# Mutating an antibody Fv against a bacterial aldo/keto reductase

Target, a bacterial aldo/keto reductase or one domain of it: MRSYFIPIFGYLIARRIDSLQPPYSLFWRQVEQDAMPFCVEQNISIIAYSSLAQGLLTGKFGPEHKFQEGDHRSKNKLFNGDNYQRAQQALAQLRPIADRHQCTLAQLSLAWLMSQPQTNAIAGFRNSAQAIDNAQAVEVKLSADELQDIDQIGRLVTDHLDDNPVMWDL

Starting Fv: VH: EVQLQQSGTVLARPGASVKMSCKASGYPFAVYDMHWVKQRPGQGLEWIGTIHPYNGLASYNQKFKGKAKLTAVTSASTAYMEVSSLTNEDSAVYYCTRQDRFGRPYLGYWGQGTSVTVSS VL: DVLMTQTPLSLPVSLGDQASISCRSSQSLLLLDGSLFLEWYLQKPGQSPKLLIYKVSNRFSGVPDRFSGSGSGTDFTLKISRVEAEDLGVYYCFQSFRRATFGGGTKLEIK

In silico complex, binder last:
């Protein structure tokens, strides 16, 4: 059994552990450009981190929400300026779909994410609350039309992001 | 390089079904949605539907629901379309085309087309 | 569903002329910036369609700068500043925002 790191598409991959752990969510999709095609070809799992965009995809932050001084989200590209406003507009368009399924925005977003190639959000690494949300999201059954609608709503945000796979301004 | 190779010309009788193929190469097939487009002789392009190969889900132009069936076999890197209950109105060239790059959903790669002729 | 209406249906020109093709959608393609999903394709005789313009105004790689796209909301235009023989064919606008739709086509032909 061999282990080594290889740098690919701005990520490090350990050859022995068959997975990549990029930031990946409905609002952050740069992994899809180069890394995801590679992972599919090599049968490498994508284990999404920041799968709820640091809480943004839960809908708990409103358009006028002010983050406390020192909050790490102030350095996250999604929480600043026009990106944040686009995210709020996208969330408003997602809510009717979530309501139809009687699920939360978080569960809807995770269900969409888990429908993506090689992507596993249930193996989340950060806490037990996220693991419980991931497990409940498996029960949300989205139609092809709903997946397309959710995808296009997410693009209201992602089409305005840069191509840099780093989601932080550090 | 990305290539989409479609199955050959079909001559069919009214009422029959035809199943045509689109074999993809040069990219990881499951990652990209495949669209199907109809063009009758001397007429414009008409979108039929889209299949997402990874999960096998398809969405359709309402006009083609029940008429066209989209499937994909990921292990063979091949998308299929079956057109049923053929009439003269189904005589057309049928294209497969790959939706390119997430975030920029444009149809950058096209197959050569499959010609279907339905004769009485 | 979004309907895409192109005018004119046929556009006869002389080589070197400017050509202008209009595309109108039945509903706004602008949710936040609705032009994200409006494209133009050219189909030359006997060939598969080829992408010219995406996101309203961006030329695809290898497309000459005599092609330009513009518009917003429901009204979009493709312009060819100086028509050349290789530009002949049928031009289609395309939206993929909701349940993808082609326009009816505009045939560019030499008079």
């Amino acid at each position: 059994m061999r282990s080594y790191f290889i740098p690919i598409f701005g990520y490090l991959i350990a050859r022995r552990i068959d997975s990549l752990q990029p930031p990946y969510s409905l609002f952050w999709r740069q992994v899809e450009q180069d890394a995801m095609p590679f992972c599919v070809e090599q049968n490498i799992s994508i284990i999404a981190y920041s799968s709820l965009a640091q809480g943004l995809l839960t809908g708990k932050f409103g358009p006028e929400h002010k983050f406390q001084e020192g909050d790490h989200r102030s350095k996250n590209k999604l929480f600043n300026g026009d990106n944040y406003q686009r995210a709020q507009q996208a969330l408003a368009q997602l809510r009717p779909i979530a309501d139809r399924h009687q699920c939360t925005l978080a569960q809807l977003s995770l269900a969409w994410l888990m429908s993506q190639p090689q992507t596993n959000a249930i193996a989340g690494f950060r806490n037990s609350a996220q693991a419980i949300d991931n497990a409940q999201a498996v029960e949300v059954k989205l139609s092809a039309d709903e997946l397309q609608d959710i995808d296009q709503i997410g693009r209201l945000v992602t089409d305005h992001l840069d191509d840099n796979p780093v989601m932080w301004d550090l | 390089e990305v290539q989409l190779q479609q199955s050959g010309t079909v001559l069919a009788r009214p009422g029959a079904s035809v199943k045509m193929s689109c074999k993809a190469s040069g990219y990881p097939f499951a990652v990209y949605d495949m669209h199907w487009v109809k063009q009758r002789p001397g007429q414009g392009l008409e979108w039929i539907g889209t299949i997402h190969p990874y999960n096998g889900l398809a969405s359709y132009n309402q006009k083609f629901k029940g008429k066209a069936k989209l499937t994909a076999v990921t292990s063979a890197s091949t998308a299929y379309m079956e057109v049923s209950s053929l009439t003269n109105e189904d005589s057309a060239v049928y294209y497969c085309t790959r939706q390119d790059r997430f975030g920029r959903p444009y149809l950058g790669y096209w197959g050569q087309g499959t010609s279907v002729t339905v004769s009485s | 569903d979004v309907l895409m209406t192109q005018t004119p249906l046929s556009l006869p020109v002389s080589l070197g002329d400017q050509a202008s093709i209009s595309c109108r959608s039945s509903q706004s393609l602008l949710l936040l910036d609705g032009s994200l999903f409006l494209e133009w394709y050219l189909q030359k005789p006997g060939q598969s369609p080829k992408l010219l313009i995406y996101k309203v105004s961006n030329r695809f790689s290898g497309v000459p700068d005599r092609f330009s796209g513009s518009g917003s909301g429901t009204d979009f235009t493709l312009k060819i500043s100086r028509v050349e023989a290789e530009d002949l064919g049928v031009y289609y606008c395309f939206q993929s925002f909701r349940r993808a739709t082609f326009g009816g086509g505009t045939k560019l032909e030499i008079k």

The site was mostly helical. VH faced target Arg29 to Glu41, the loop around Pro117, and Ala144, while VL lay mainly along target Asp145 to His160. Residues are numbered sequentially along each chain, without an antibody numbering scheme. All structures and changes in binding were computed, not measured.

## Round 1: VH Pro28 to Thr

VH Pro28, in CDR-H1, rested against target Pro37, Val40 and Glu41. Placing Thr there shifted predicted binding favorably, and this variant became the working design.

Thr kept those contacts and added a hydrogen bond to Glu41, which proline's side chain cannot make. That may have helped, though VH Arg104 also gained a salt bridge to target Asp159.

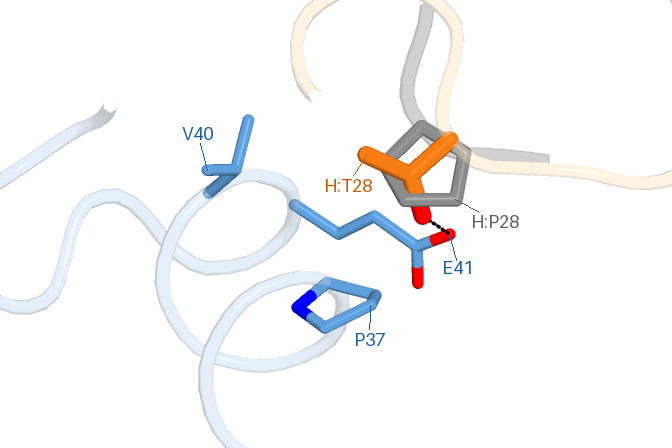
VH Pro28 (gray) to Thr (orange), with target Pro37, Val40 and Glu41 in blue. Each close-up shows one of several predicted models, with close polar atoms joined by dashes; the text counts only contacts that most of the models share.

## Round 2: VH Phe102 to Arg

VH Phe102, in CDR-H3, lay against target Gln30 and Gln33. With Arg there, predicted affinity stood about level with the working design, which was left unchanged.

Arg kept the Gln33 contact and made a backbone hydrogen bond to target Arg155, while VL Ser96 lost one to target Gln152. Gains and losses may have cancelled.

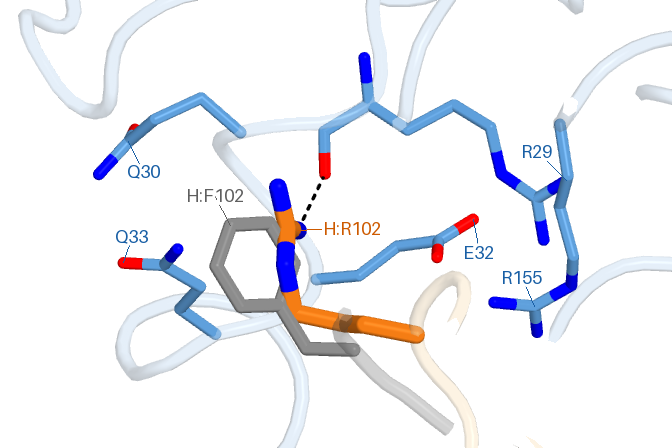
VH Phe102 to Arg, with target Arg29, Gln30, Glu32, Gln33 and Arg155.

## Round 3: VH Arg101 to Gly and Phe102 to Leu

VH Arg101 formed a salt bridge with target Glu32 and hydrogen bonds to Gln116 and Arg155, despite the like charge of nearby Arg29. VH Phe102 touched target Gln30 and Gln33. The double mutant's computed affinity came out far behind the working design's, and it was dropped.

No reliable complex was obtained. Losing arginine's polar network and loosening the loop with glycine was a plausible cause, but the mutations were not separated.

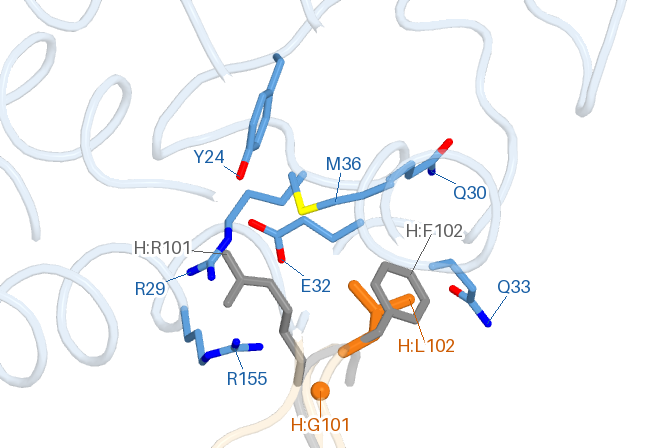
VH Arg101 to Gly and Phe102 to Leu, with target residues including Arg29, Glu32, Gln33 and Arg155.

## Round 4: VH Thr28 to Tyr and Arg104 to Tyr

VH Thr28 touched target Pro37, Val40 and Glu41, and VH Arg104 paired with target Asp159. In silico, the two tyrosines lowered affinity sharply, and neither was kept.

Tyr28 still hydrogen-bonded to Glu41 but left Val40, and Tyr104 only grazed Asp159. The lost salt bridge, the bulk at position 28, or both could have been responsible.

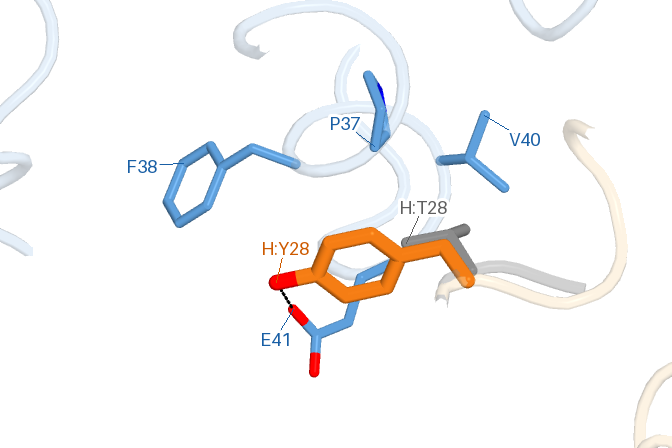
VH Thr28 to Tyr, with target Pro37, Phe38, Val40 and Glu41.

## Round 5: VH Tyr54 to Leu, VH Asn55 to Arg and VL Phe37 to Leu

VH Tyr54, in CDR-H2, lay on target Gln116 and Pro117 and hydrogen-bonded to the Gln118 backbone. VH Asn55 brushed target Ser115 and Leu147, and VL Phe37 brushed target Asp159. After these mutations, the target was predicted to be bound far worse, so the working design stayed.

The binding geometry was too uncertain to read. Leu54 lacked both ring and hydroxyl, which may have mattered, though the other mutations could have contributed.

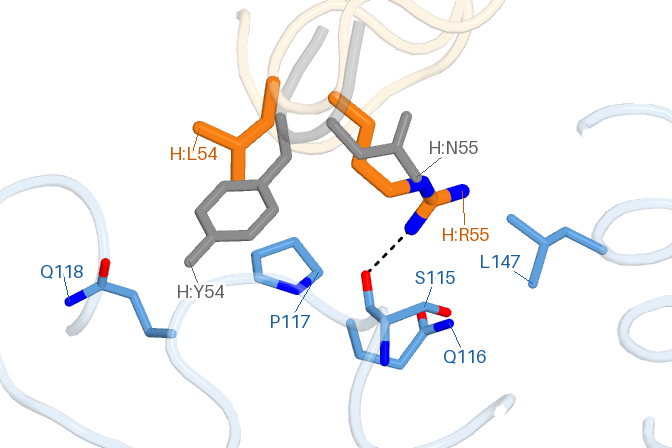
VH Tyr54 to Leu and Asn55 to Arg, with target Ser115 to Gln118 and Leu147.

## Round 6: VH His52 to Ile and Asn55 to Gln

In CDR-H2, His52 had no stable contact, and Asn55 hardly reached target Ser115 and Leu147. Together the mutations moved modelled binding in a favorable direction, and both were carried forward.

Ile52 settled against target Ala144 and Leu147, a nonpolar patch suited to an aliphatic side chain. Gln55, a methylene longer than Asn, hydrogen-bonded to the Ser115 backbone. Either or both could explain the gain.

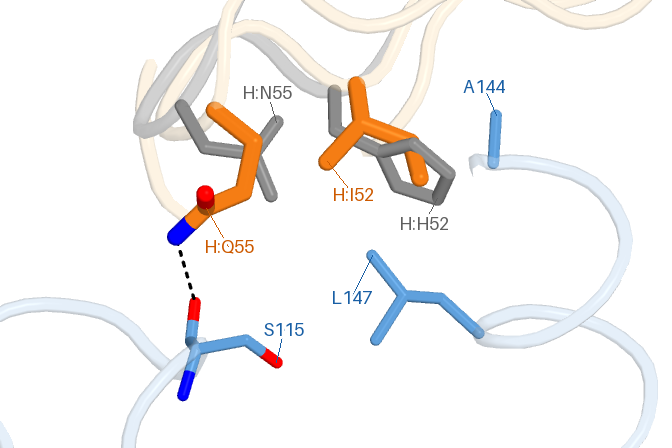
VH His52 to Ile and Asn55 to Gln, with target Ser115, Ala144 and Leu147.

## Round 7: VH Phe102 to Tyr

VH Phe102 now touched only target Gln33. Predicted affinity with Tyr stood above that of the working design, and the mutation was kept.

Tyr contacted target Arg29 and Thr158 as well as Gln33. Its hydroxyl probably suited this polar surface while the ring preserved packing.

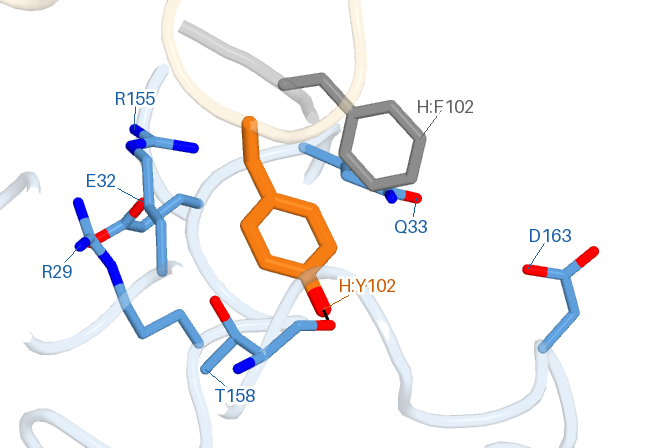
VH Phe102 to Tyr, with target residues including Arg29, Gln33 and Thr158.

## Round 8: VH Tyr102 to Pro

VH Tyr102 lay against target Arg29, Gln33 and Thr158. Set against the working design, the Pro variant came out far behind in computed affinity and was discarded.

Pro only skimmed target Arg155, and VH Arg101 lost its hydrogen bond to target Gln116. Proline's short reach and constrained backbone likely both cost contact.

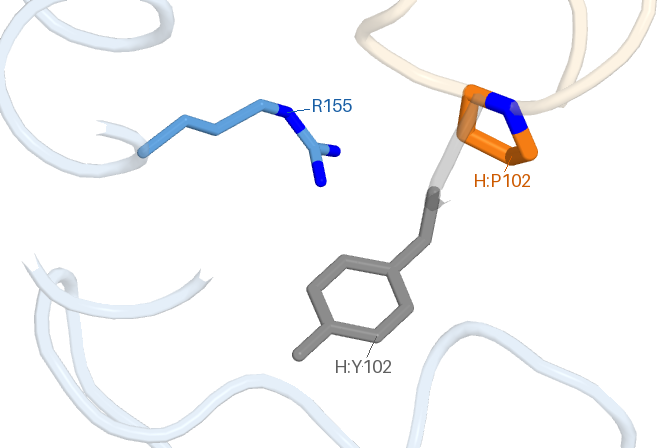
VH Tyr102 to Pro near target Arg155, with the old binder laid onto the new pose.

## Round 9: VH Tyr54 to Gln, VH Arg101 to Ile and VL Leu31 to Lys

VH Tyr54 held the target's Pro117 loop, VH Arg101 paired with target Glu32, and VL Leu31 touched target Leu156. In silico, the combination greatly reduced affinity and was not adopted.

The Fv could not be placed reliably. Each mutation removed chemistry suited to an existing contact, so none could be singled out.

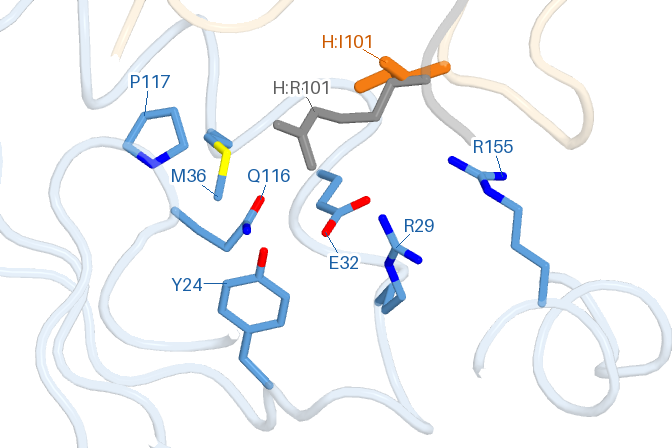
VH Arg101 to Ile, with target residues including Arg29, Glu32, Gln116 and Arg155.

## Round 10: VH Tyr54 to Arg, VL Arg98 to Ser and VL Arg99 to His

VH Tyr54 sat on target Gln116 and Pro117. In CDR-L3, Arg98 hydrogen-bonded to target Gln93, and Arg99 formed a salt bridge with target Asp145. The mutant was expected to bind much less well than the working design and was set aside.

No trustworthy pose emerged. Losing the ring or the salt bridge may have hurt. This was the third steep predicted drop involving Tyr54, always alongside other mutations.

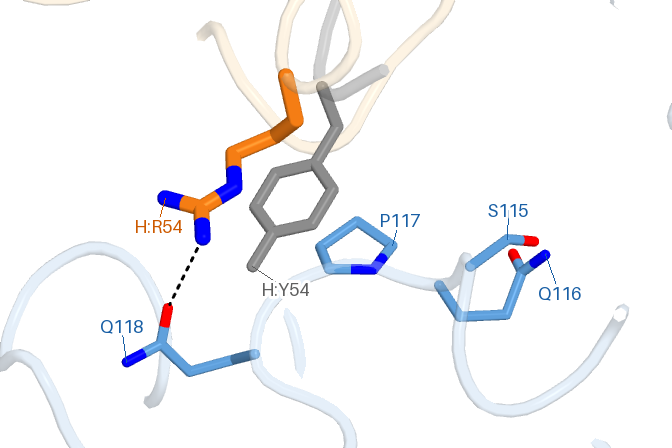
VH Tyr54 to Arg, with target Ser115, Gln116, Pro117 and Gln118.

## Round 11: VH Asp33 to Ser

VH Asp33, in CDR-H1, made marginal contact with target Gln148. Ser, placed in the working design, shifted predicted binding unfavorably and was not kept.

Ser found no lasting partner. VH Thr50 also lost contact with Gln148, and VH Ser59 with target Ala144 and Asp145, suggesting that the smaller residue unsettled neighboring CDR-H2.

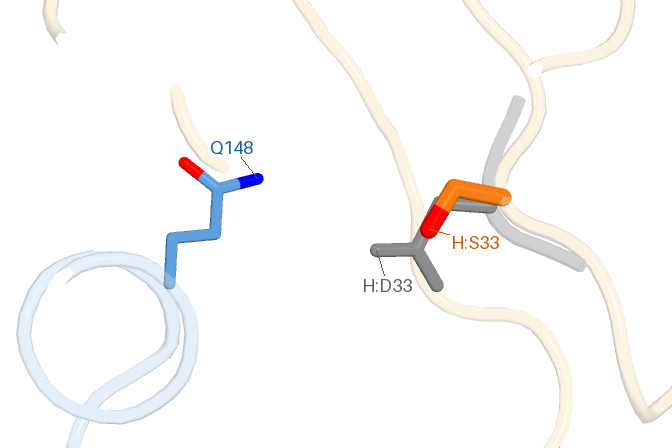
VH Asp33 to Ser, with target Gln148.

## Round 12: VH Asp33 to Asn, VL Ser35 to Asn and VL Arg98 to Gly

VH Asp33 grazed target Gln148, VL Ser35 grazed target His160, and VL Arg98 hydrogen-bonded to target Gln93. Modelled affinity after the mutations stood above the working design's, and all three were carried forward.

VH Asn33 hydrogen-bonded to Gln148, perhaps because an amide can both donate and accept. VL Asn35 had no steady contact, VL Gly98 just reached target Gln152, and VL Lys55 gained contact with target Asp159. The new hydrogen bond was a plausible contributor, but Asn33 was not tested alone.

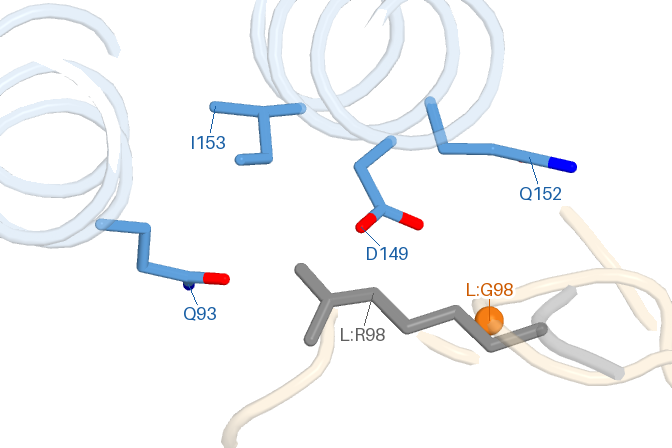
VL Arg98 to Gly, with target Gln93, Asp149, Gln152 and Ile153.

## Round 13: VH Thr50 to His and VL Lys55 to Arg

VH Thr50 lightly touched target Gln148, and VL Lys55, in CDR-L2, rested on target Asp159. The variant came out about even in predicted affinity, so the working design stood.

His50 packed more closely on Gln148, but Arg55 scarcely met Asp159, and VL Phe37 lost target Leu156. These changes may have offset one another.

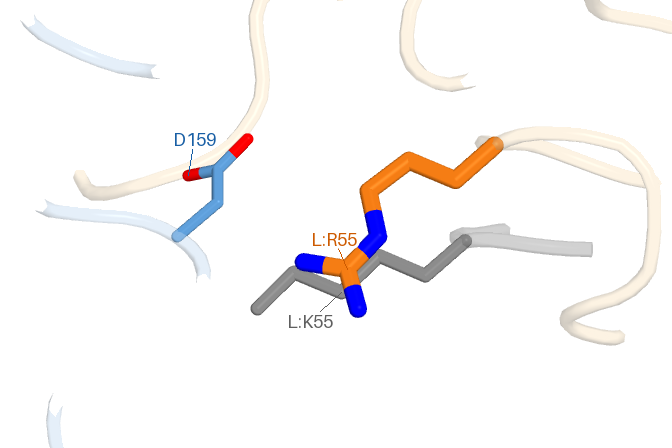
VL Lys55 to Arg, with target Asp159.

## Round 14: VH Tyr102 to Pro

VH Tyr102 now contacted target Arg29, Gln30 and Thr158, with a hydrogen bond to Gln30. With Pro in this newer background, the target was predicted to be bound worse, and Tyr stayed.

Pro packed against target Glu32, while VH Arg101 lost its own packing there. The drop was milder than in round 8, but again suggested that proline could not replace a long side chain.

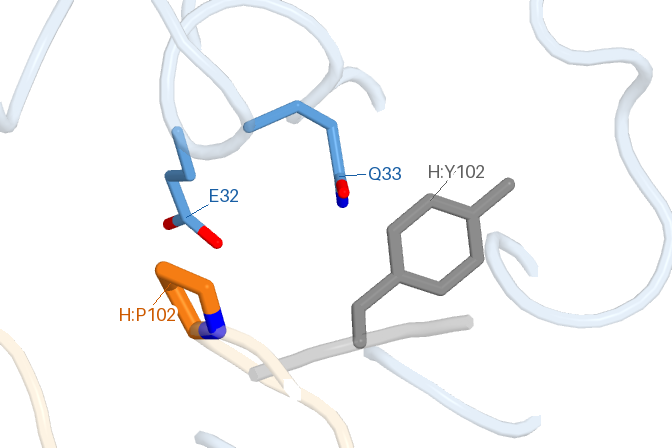
VH Tyr102 to Pro near target Glu32 and Gln33, with the old binder laid onto the new pose.

## Round 15: VH Ser59 to Ile

VH Ser59, in CDR-H2, sat against target Ala144 and Asp145. Introducing Ile shifted computed binding strongly for the worse, and it was rejected.

Ile kept both contacts and added target Gln148, while VL Lys55 lost target Asp159. The contacts did not explain so large a drop. A branched nonpolar group may have fitted poorly beside charged Asp145.

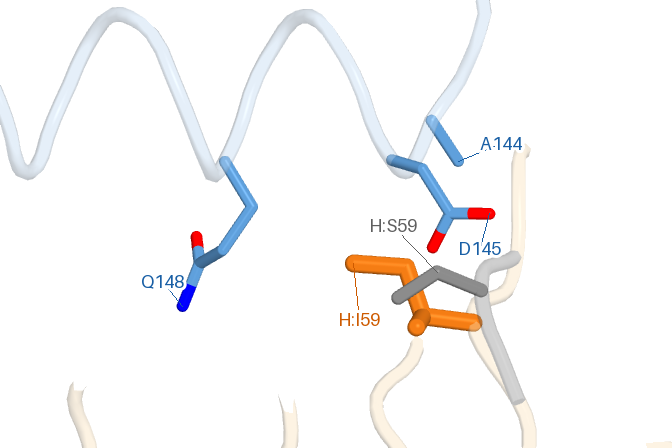
VH Ser59 to Ile, with target Ala144, Asp145 and Gln148.

## Round 16: VH Thr28 to Gln and VL Asp33 to Leu

VH Thr28 touched target Pro37 and Val40 and hydrogen-bonded to Glu41, while VL Asp33 skimmed target His160. Predicted affinity afterward stood roughly level with the working design, and neither mutation was kept.

Gln28 lost Val40 and the hydrogen bond. VL Leu33 gained nonpolar contact with target Leu156, and VH Gly103 gained a backbone hydrogen bond to target Asp159, possibly compensating.

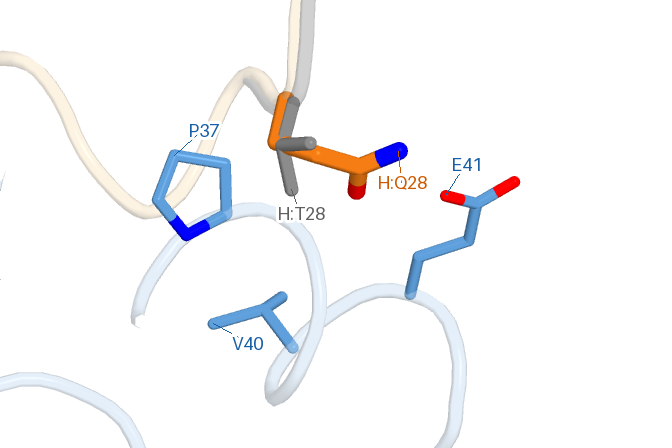
VH Thr28 to Gln, with target Pro37, Val40 and Glu41.

## Round 17: VH His35 to Thr

VH His35, in CDR-H1, only just reached target Gln148. In silico, Thr left affinity about the same, and His was retained.

Thr made no stable contact, and VL Phe37 lost target Leu156. The histidine's marginal contact apparently contributed little.

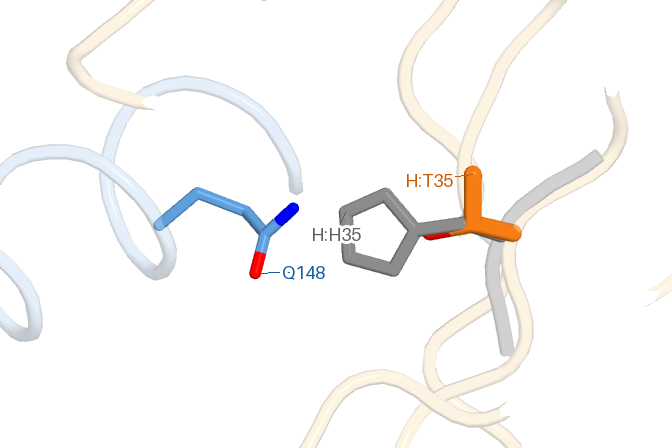
VH His35 to Thr, with target Gln148.

## The resulting design

The working design from round 12 was the best overall, with far better predicted binding than the start: VH: EVQLQQSGTVLARPGASVKMSCKASGYTFAVYNMHWVKQRPGQGLEWIGTIIPYQGLASYNQKFKGKAKLTAVTSASTAYMEVSSLTNEDSAVYYCTRQDRYGRPYLGYWGQGTSVTVSS VL: DVLMTQTPLSLPVSLGDQASISCRSSQSLLLLDGNLFLEWYLQKPGQSPKLLIYKVSNRFSGVPDRFSGSGSGTDFTLKISRVEAEDLGVYYCFQSFGRATFGGGTKLEIK

It carried VH Pro28 to Thr, Asp33 to Asn, His52 to Ile, Asn55 to Gln and Phe102 to Tyr, plus VL Ser35 to Asn and Arg98 to Gly.

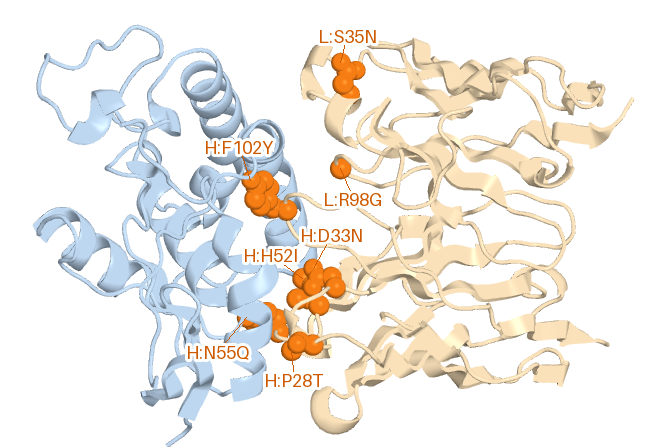
The whole final complex, with the target pale blue, the Fv pale orange and side chains that differ from the start as orange spheres.

## What the predictions favored

Two preferences rested on single mutations: Thr at VH 28, hydrogen-bonding to target Glu41, and Tyr at VH 102, spanning target Arg29, Gln30 and Thr158. Grouped mutations supported an aliphatic residue at VH 52 against target Ala144 and Leu147, and amides at VH 55 and VH 33 reaching target Ser115 and Gln148, respectively.

The modelled interface also relied on VH Tyr54 against the target's Pro117 loop and on VH Arg101 paired with target Glu32. Every variant replacing either fared far worse, though neither was changed alone. VL Leu36, Phe37 and Phe97 supplied nonpolar packing along target Gln152 to His160.

The predictions disfavored Pro at VH 102, Ser at VH 33 and Ile in place of the small, polar Ser at VH 59. Overall, they favored modest changes that preserved packing and brought a matching polar or nonpolar group within reach of the target.